The surface this nanobody covered was mostly a stretch of strands, with a short helix and some loops at its edges, and it mixed hydrophobic side chains with charged ones. It belonged to an AtuA-like ferredoxin-fold domain-containing protein from an unclassified Geomicrobium.

Here is the target sequence: MKTIRLHEVAHARAGDKGEDTTISVFLYDDTYYDQIVEQIGAEQVRAHFTGIASGVVECFLLPQLAAVHYVIRGTRKGGVAAALELDAHGKSLGWHLLQMHVKL

And here is the starting nanobody: DVQLVESGGGLVQPGGSLRLSCAYSGSLNGIVIMDWYRQAPGKERELVAGIPSLKGSSADSTNYADSVKGRFTISRDSAKNTVYLQMNSLKPEDTAVYYCNAEEISRRSINNYWGQGTQVTVSS

Here is the predicted structure of the unmutated complex.
Amino acid sequence: MKTIRLHEVAHARAGDKGEDTTISVFLYDDTYYDQIVEQIGAEQVRAHFTGIASGVVECFLLPQLAAVHYVIRGTRKGGVAAALELDAHGKSLGWHLLQMHVKL
Amino acid sequence: DVQLVESGGGLVQPGGSLRLSCAYSGSLNGIVIMDWYRQAPGKERELVAGIPSLKGSSADSTNYADSVKGRFTISRDSAKNTVYLQMNSLKPEDTAVYYCNAEEISRRSINNYWGQGTQVTVSS
């Protein structure tokens, strides 16, 4: 097994849903879909967002797009903005999620 | 244009039941997730339940807020472009405006469409 960053095999888009942040992760190739999605479930993503978002993470599987969609509750946009604005290139919450490691 | 119309709200006593409906119309050319959100006065709008609304999908993946698990059930009728929220064992803390949301997801964009909301009041 090899440990990789999720961005090596996926792209992400982020959006807003009221006070929540939504993120879709799209795999470039659906060959490893099942293996990857079991490693990026709601609890793994919630743990990865510790200190950035205070709320629950909901997870929706979209296998027909080789994708996973998350709704991430955040009650403090300032906290999220502060955590991400340390990146000189203005990283998004989608890019933060894509830093997760998965084993293939 | 996507349009969402909620119905089924009202006044109900604690322990009672309501069924909300959300009918959508318009041109949706992508994968759609249908959600119910709610907002109580002075509170943030929160997710209640969500369901992928995928034509010809082999599997649905539903999610519920912890506060409604076991009491609320989201379902859909893809032939009618309608999503339902069955609310049982209602409590005063379920009092809120309930909003239907349609999320159109593609590899290029995430678009969100909202209804006008329907009031649910749980009071003795």
């Amino acid at each position: 097994m090899k440990t990789i960053r999720l961005h090596e095999v996926a792209h992400a888009r982020a959006g807003d849903k009221g006070e929540d942040t939504t993120i879709s992760v799209f795999l470039y190739d659906d060959t490893y879909y099942d293996q990857i999605v079991e490693q990026i479930g709601a609890e793994q993503v919630r743990a990865h967002f510790t200190g950035i978002a205070s709320g629950v993470v909901e997870c929706f599987l979209l296998p027909q797009l080789a994708a996973v969609h998350y709704v991430i509750r955040g009650t403090r946009k300032g906290g999220v903005a502060a955590a991400l604005e340390l990146d000189a290139h203005g990283k998004s919450l989608g890019w933060h999620l894509l830093q997760m490691h998965v084993k293939l | 244009d996507v349009q969402l119309v909620e119905s089924g709200g009202g006044l109900v006593q604690p322990g009672g039941s309501l069924r909300l409906s959300c009918a959508y119309s318009g041109s949706l050319n992508g994968i759609v997730i249908m959600d119910w959100y709610r907002q109580a006065p002075g509170k943030e709008r929160e997710l209640v339940a969500g369901i992928p609304s995928l034509k010809g999908s082999s599997a649905d993946s539903t999610n519920y807020a912890d506060s409604v698990k076991g009491r609320f059930t989201i379902s859909r009728d893809s032939a009618k472009n309608t999503v339902y929220l069955q609310m049982n064992s209602l409590k005063p803390e379920d009092t809120a405006v309930y909003y239907c949301n349609a999320e159109e997801i593609s590899r290029r964009s995430i678009n969100n469409y909202w209804g006008q909301g329907t009031q649910v009041t749980v009071s003795s």

Residues are numbered sequentially along each chain, without an antibody numbering scheme. Every structure and binding effect you will meet was predicted by computer, not measured at the bench.

## Position 103

The first mutant put isoleucine in place of Glu103 in the binder's CDR3. The glutamate made a salt bridge with the target's Lys17 and hydrogen bonds to Thr22 and His69. The prediction was weaker binding than the starting design. Isoleucine still touched Lys17 and His69, but losing the charge and hydrogen bonds probably cost more than that packing repaid.

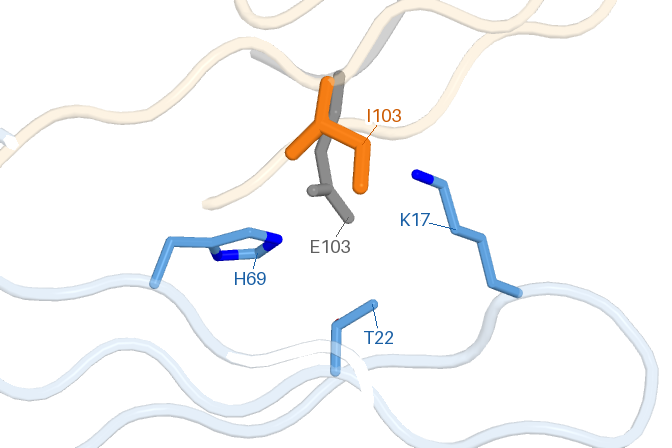
Isoleucine (orange) in place of Glu103 (gray), with the target's Lys17, Thr22 and His69 (blue). The close-ups each come from a single predicted structure, whose polar contacts are dashed; the description keeps to bonds found in a majority of the models.

## Position 112

Next came tryptophan in place of Asn112, a CDR3 residue resting against the target's Lys17. Predicted affinity diminished. The mutant could not be placed reliably on the target, so crowding by the large ring is only a guess.

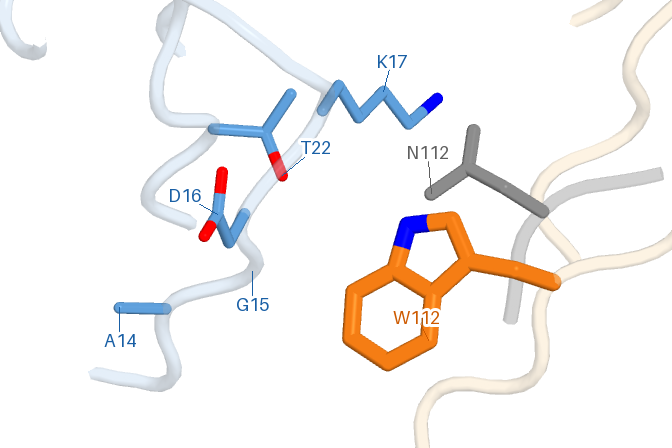
Tryptophan in place of Asn112, near the target's Asp16, Lys17 and Thr22.

## Position 108

Then we had glutamate in place of Arg108, whose backbone hydrogen-bonded to the target's Arg13. For modelled binding, this swap was beneficial, and it was carried forward. The backbone bond survived, while the binder's Trp114 lost touch with Lys17. Removing a positive charge near Arg13 may have eased repulsion.

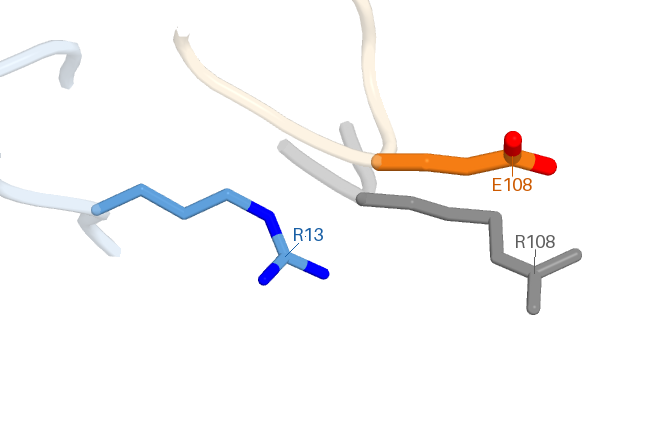
Glutamate in place of Arg108, beside the target's Arg13.

## Position 101

Also in CDR3, tyrosine went in place of Asn101, which hydrogen-bonded to the target's Lys17. Placed in the best design so far, it shifted predicted binding sharply for the worse. No trustworthy pose emerged; perhaps the ring found too little room beside the lysine.

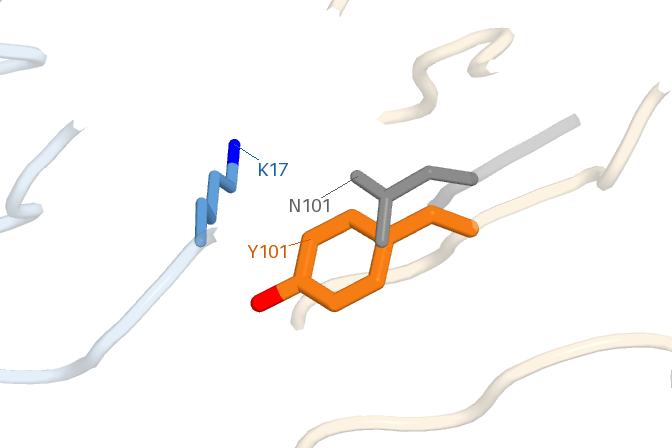
Tyrosine in place of Asn101, with the target's Lys17.

## Position 33

In CDR1, valine went in place of Ile33, which lay against the target's Phe60. With this swap, the modelled binder held the target less firmly. Valine still reached Phe60, but the binder's Tyr37 lost hydrogen bonds to Asp20 and Arg73. One missing carbon may have changed how the surrounding surface settled.

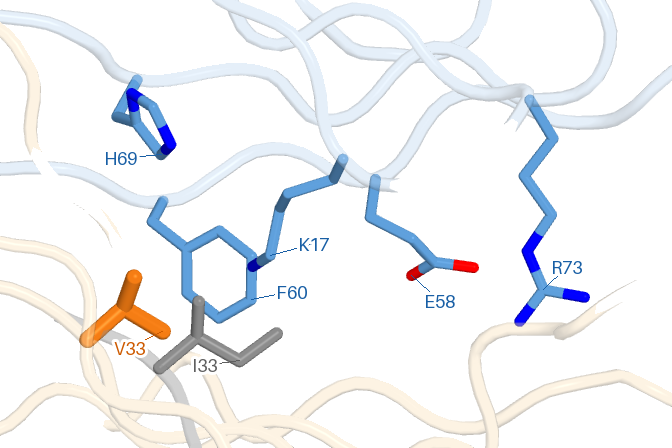
Valine in place of Ile33, near the target's Phe60, His69 and Arg73.

## Position 52

Over in CDR2, leucine went in place of Pro52, which only grazed the target's Phe60. This mutant's predicted affinity was far higher, and it became the best design so far. Leucine packed against both Phe60 and Leu62. The pose shifted, bringing the binder's Ile31 onto Leu62 and Leu65, and Ile33 onto His69, while contacts with Arg73 fell away. Better coverage of this hydrophobic patch probably drove the gain.

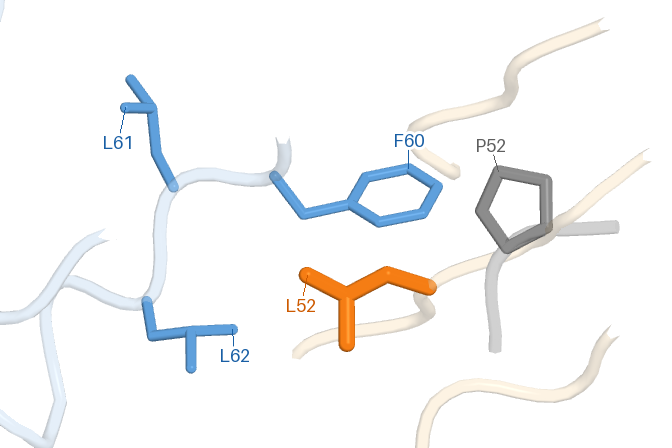
Leucine in place of Pro52, with the target's Phe60, Leu61 and Leu62.

## Position 110

Back in CDR3, threonine went in place of Ile110, which leaned on the target's Arg13. The computed verdict was improved binding, so threonine stayed. It hydrogen-bonded to Arg13, and the backbones of the binder's Ser106 and Ser109 joined in, although residue 108 lost its bond to Arg13 and Asn101 its bond to Lys17. The arginine apparently preferred a polar partner here.

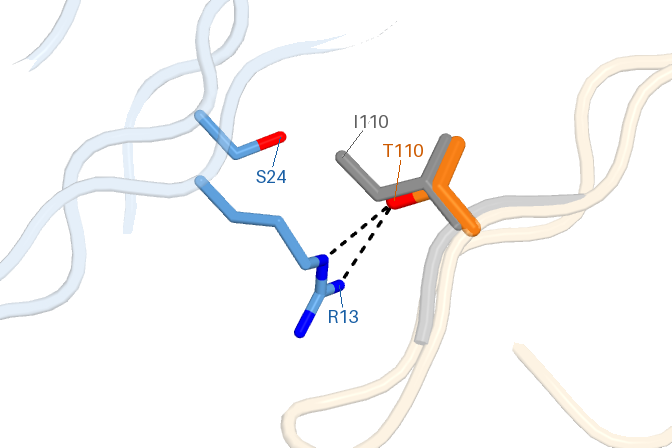
Threonine in place of Ile110, with the target's Arg13 and Ser24.

## Position 109

Next door, alanine went in place of Ser109, whose backbone bonded to the target's Arg13. Predicted affinity was essentially retained, and the design kept serine. Alanine made the same backbone bond, suggesting that the hydroxyl added little.

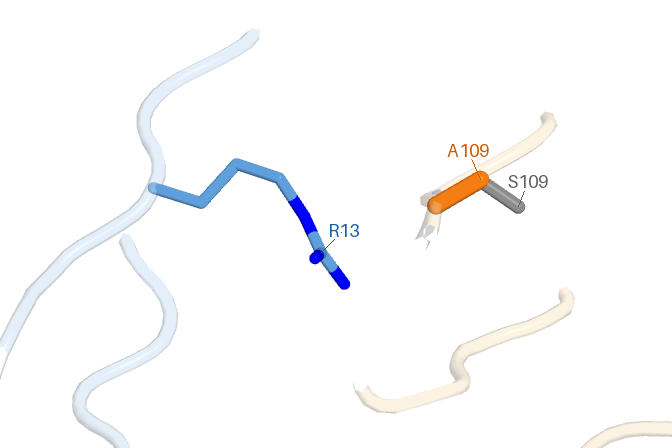
Alanine in place of Ser109, beside the target's Arg13.

## Position 107

Then came glycine in place of Arg107. This arginine packed against the target's Phe26 and Leu65, hydrogen-bonded to the backbones of Leu27 and Leu65, and used its own backbone to bind Arg13. For predicted binding, the swap was very harmful. The mutant had no dependable pose. Glycine removed the whole side chain and probably made the loop floppier too.

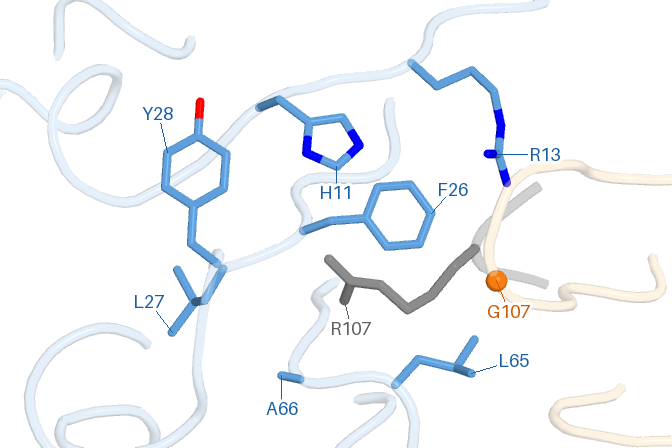
Glycine in place of Arg107, overlaid on the earlier design's pose, with the target's Arg13, Phe26, Leu27 and Leu65.

## Position 54

In CDR2, phenylalanine went in place of Leu54, which sat against the target's Pro63 and Gln64 in the short helix. This moved computed binding strongly in the unfavorable direction. The ring packed only on Gln64, and the binder's Lys55 and Asn63 lost hydrogen bonds to Gln64 and Val57, respectively. A rigid ring may have fitted this edge poorly.

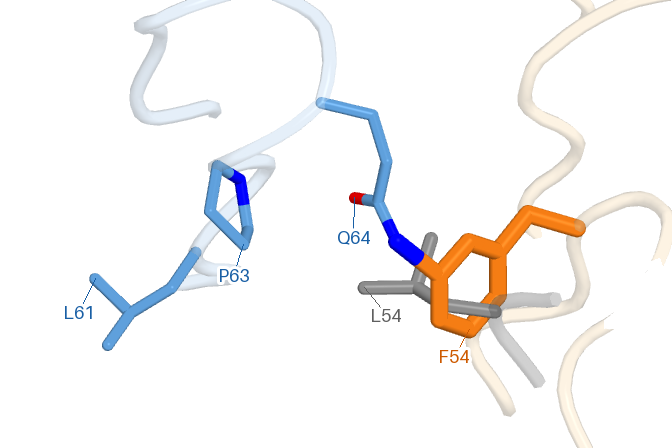
Phenylalanine in place of Leu54, with the target's Leu61, Pro63 and Gln64.

## Position 50

Nearby, lysine went in place of Gly50, which lightly brushed the target's Glu58 and Phe60. With lysine, the binder was predicted to hold the target much less firmly. The new side chain packed on Phe60 but brought its positive charge close to Lys17, and the binder's Tyr37 lost its bond to Asp20. Repulsion and added bulk were the likely causes.

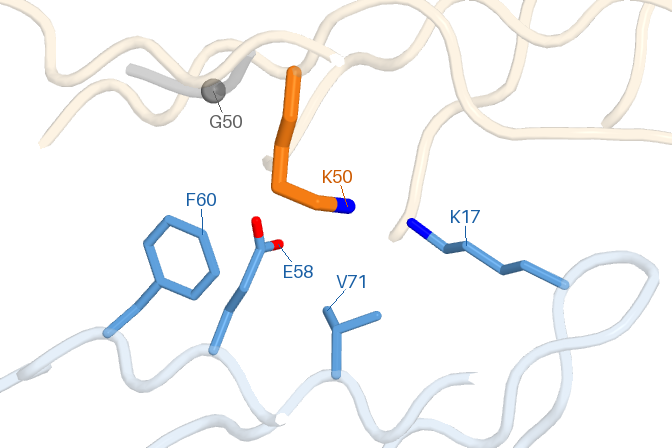
Lysine in place of Gly50, with the target's Lys17, Glu58 and Phe60.

## Position 54 again

We returned to the leucine lying against the target's Pro63 and Gln64, with glutamine in place of Leu54. Modelled affinity seemed about the same, and leucine remained. Glutamine made only glancing contact, so leucine's packing was apparently dispensable, and phenylalanine's trouble was more likely its bulk or shape.

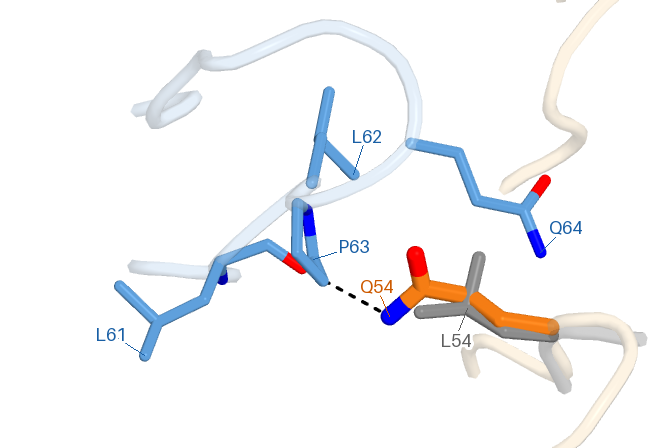
Glutamine in place of Leu54, near the target's Leu61, Pro63 and Gln64.

## Position 108 again

Next was tryptophan in place of Glu108, which by now scarcely touched the target's Arg13. The binding prediction was about unchanged, and glutamate stayed. Tryptophan was just as distant, which suggests the earlier gain came from removing arginine more than from adding an acid. The binder's Arg107 lost its Phe26 packing and its bonds to Leu27 and Leu65; the contacts do not explain why that cost so little.

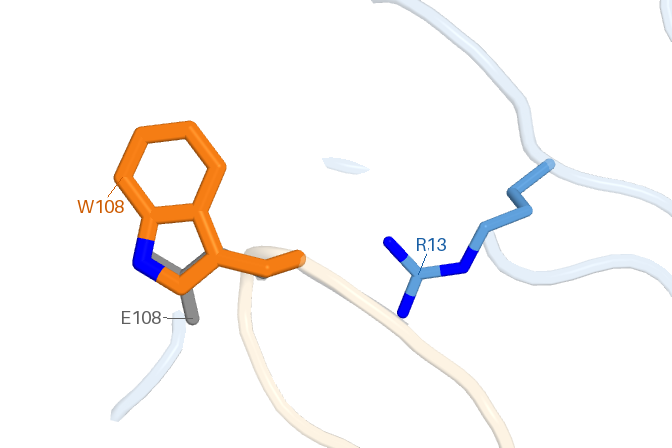
Tryptophan in place of Glu108, beside the target's Arg13.

## Position 35

In CDR1, glutamate went in place of Asp35, which packed and formed a salt bridge with the target's Lys17 while sitting near the like-charged Glu58. Affinity was computed to fall below that of the best design so far. The salt bridge held, but the packing went, as did the bond from the binder's Asn63 to Val57. Although Asn101 regained its bond to Lys17, the longer acid probably fitted less neatly.

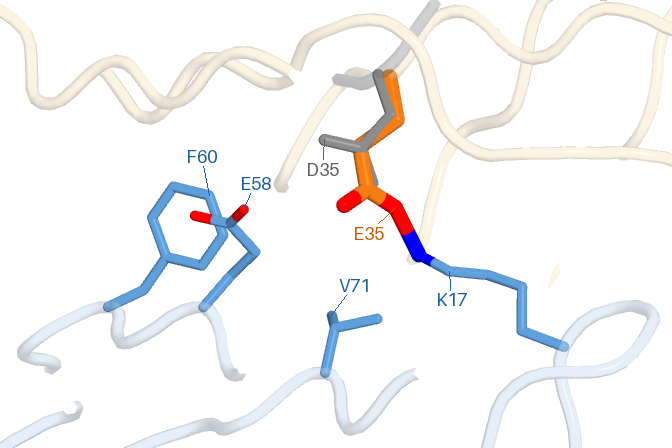
Glutamate in place of Asp35, with the target's Lys17, Glu58 and Phe60.

## Position 52 again

Then came tyrosine in place of Leu52, which packed on the target's Phe60 and Leu62. For expected binding, this was severely detrimental. Tyrosine kept both contacts, and also packed on Leu61 and hydrogen-bonded to its backbone. Elsewhere, some bonds formed, but the binder's Tyr37 lost Asp20 and Ser61 lost Phe60. The contacts do not explain so large a drop, though the ring may have wedged the surfaces out of alignment.

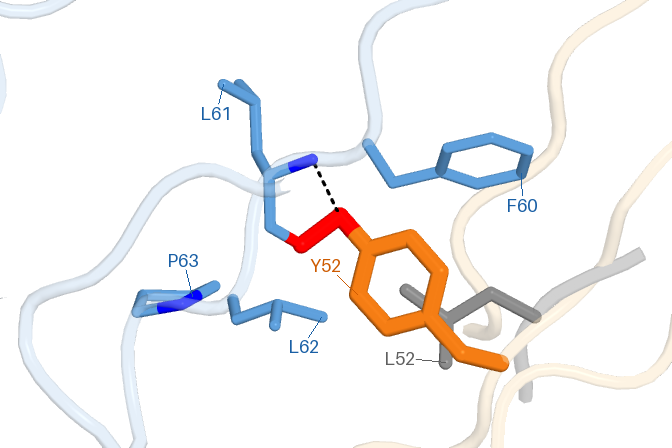
Tyrosine in place of Leu52, with the target's Phe60, Leu61 and Leu62.

## Position 55

Further along CDR2, glutamine went in place of Lys55, whose backbone bonded to the target's Gln64. This left predicted binding roughly where it was, and lysine was kept. Glutamine only skimmed Gln64, so neither the bond nor the charge seemed to matter much.

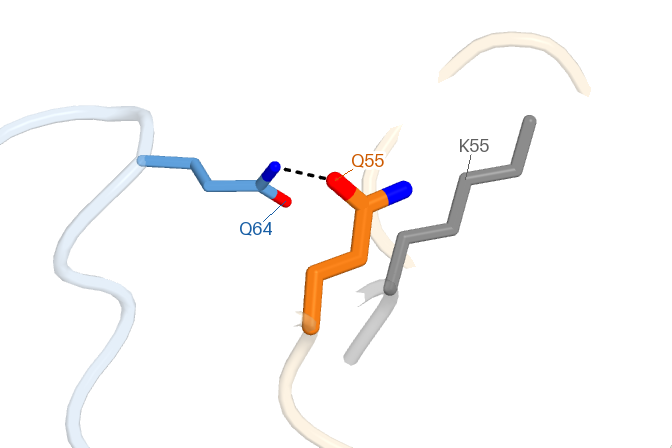
Glutamine in place of Lys55, beside the target's Gln64.

## The design and its target

The best design overall carried leucine in place of Pro52, glutamate in place of Arg108 and threonine in place of Ile110. It was predicted to bind far better than the start, with a confidently modelled interface.

Here is its sequence: DVQLVESGGGLVQPGGSLRLSCAYSGSLNGIVIMDWYRQAPGKERELVAGILSLKGSSADSTNYADSVKGRFTISRDSAKNTVYLQMNSLKPEDTAVYYCNAEEISRESTNNYWGQGTQVTVSS

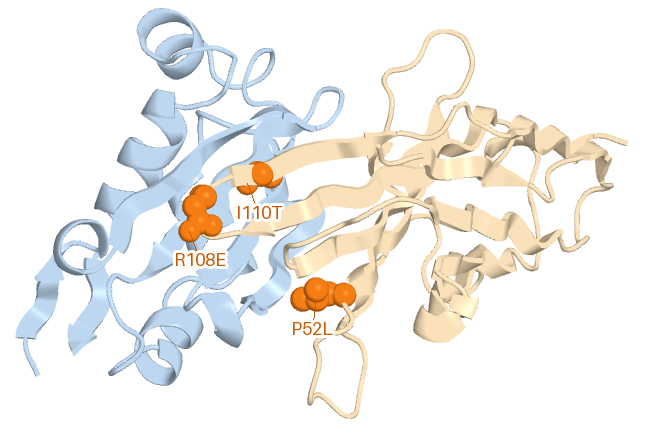
The whole final complex, with the target pale blue, the binder pale orange and the changed side chains as orange spheres.

So what did this target want? Over its Phe60 and Leu62, the predictions favored aliphatic side chains of the right size: leucine at binder position 52 and isoleucine at 33, with Ile31 and Ile105 completing the cover. At the target's Lys17, they favored the binder's acids Asp35 and Glu103, with small neighbors at 50, 101 and 112. Around the target's Arg13, they favored backbone hydrogen bonds from CDR3, threonine at 110 and the removal of arginine from 108. Arg107, reaching toward Phe26 and Leu65, was worth keeping, while binder positions 55 and 109 tolerated the modest swaps tried.

The predictions argued against adding positive charge near Lys17, and against aromatic rings at binder positions 52, 54, 101 and 112. Even a swap that made new contacts could fare badly, so the fit of the whole interface seemed to matter most.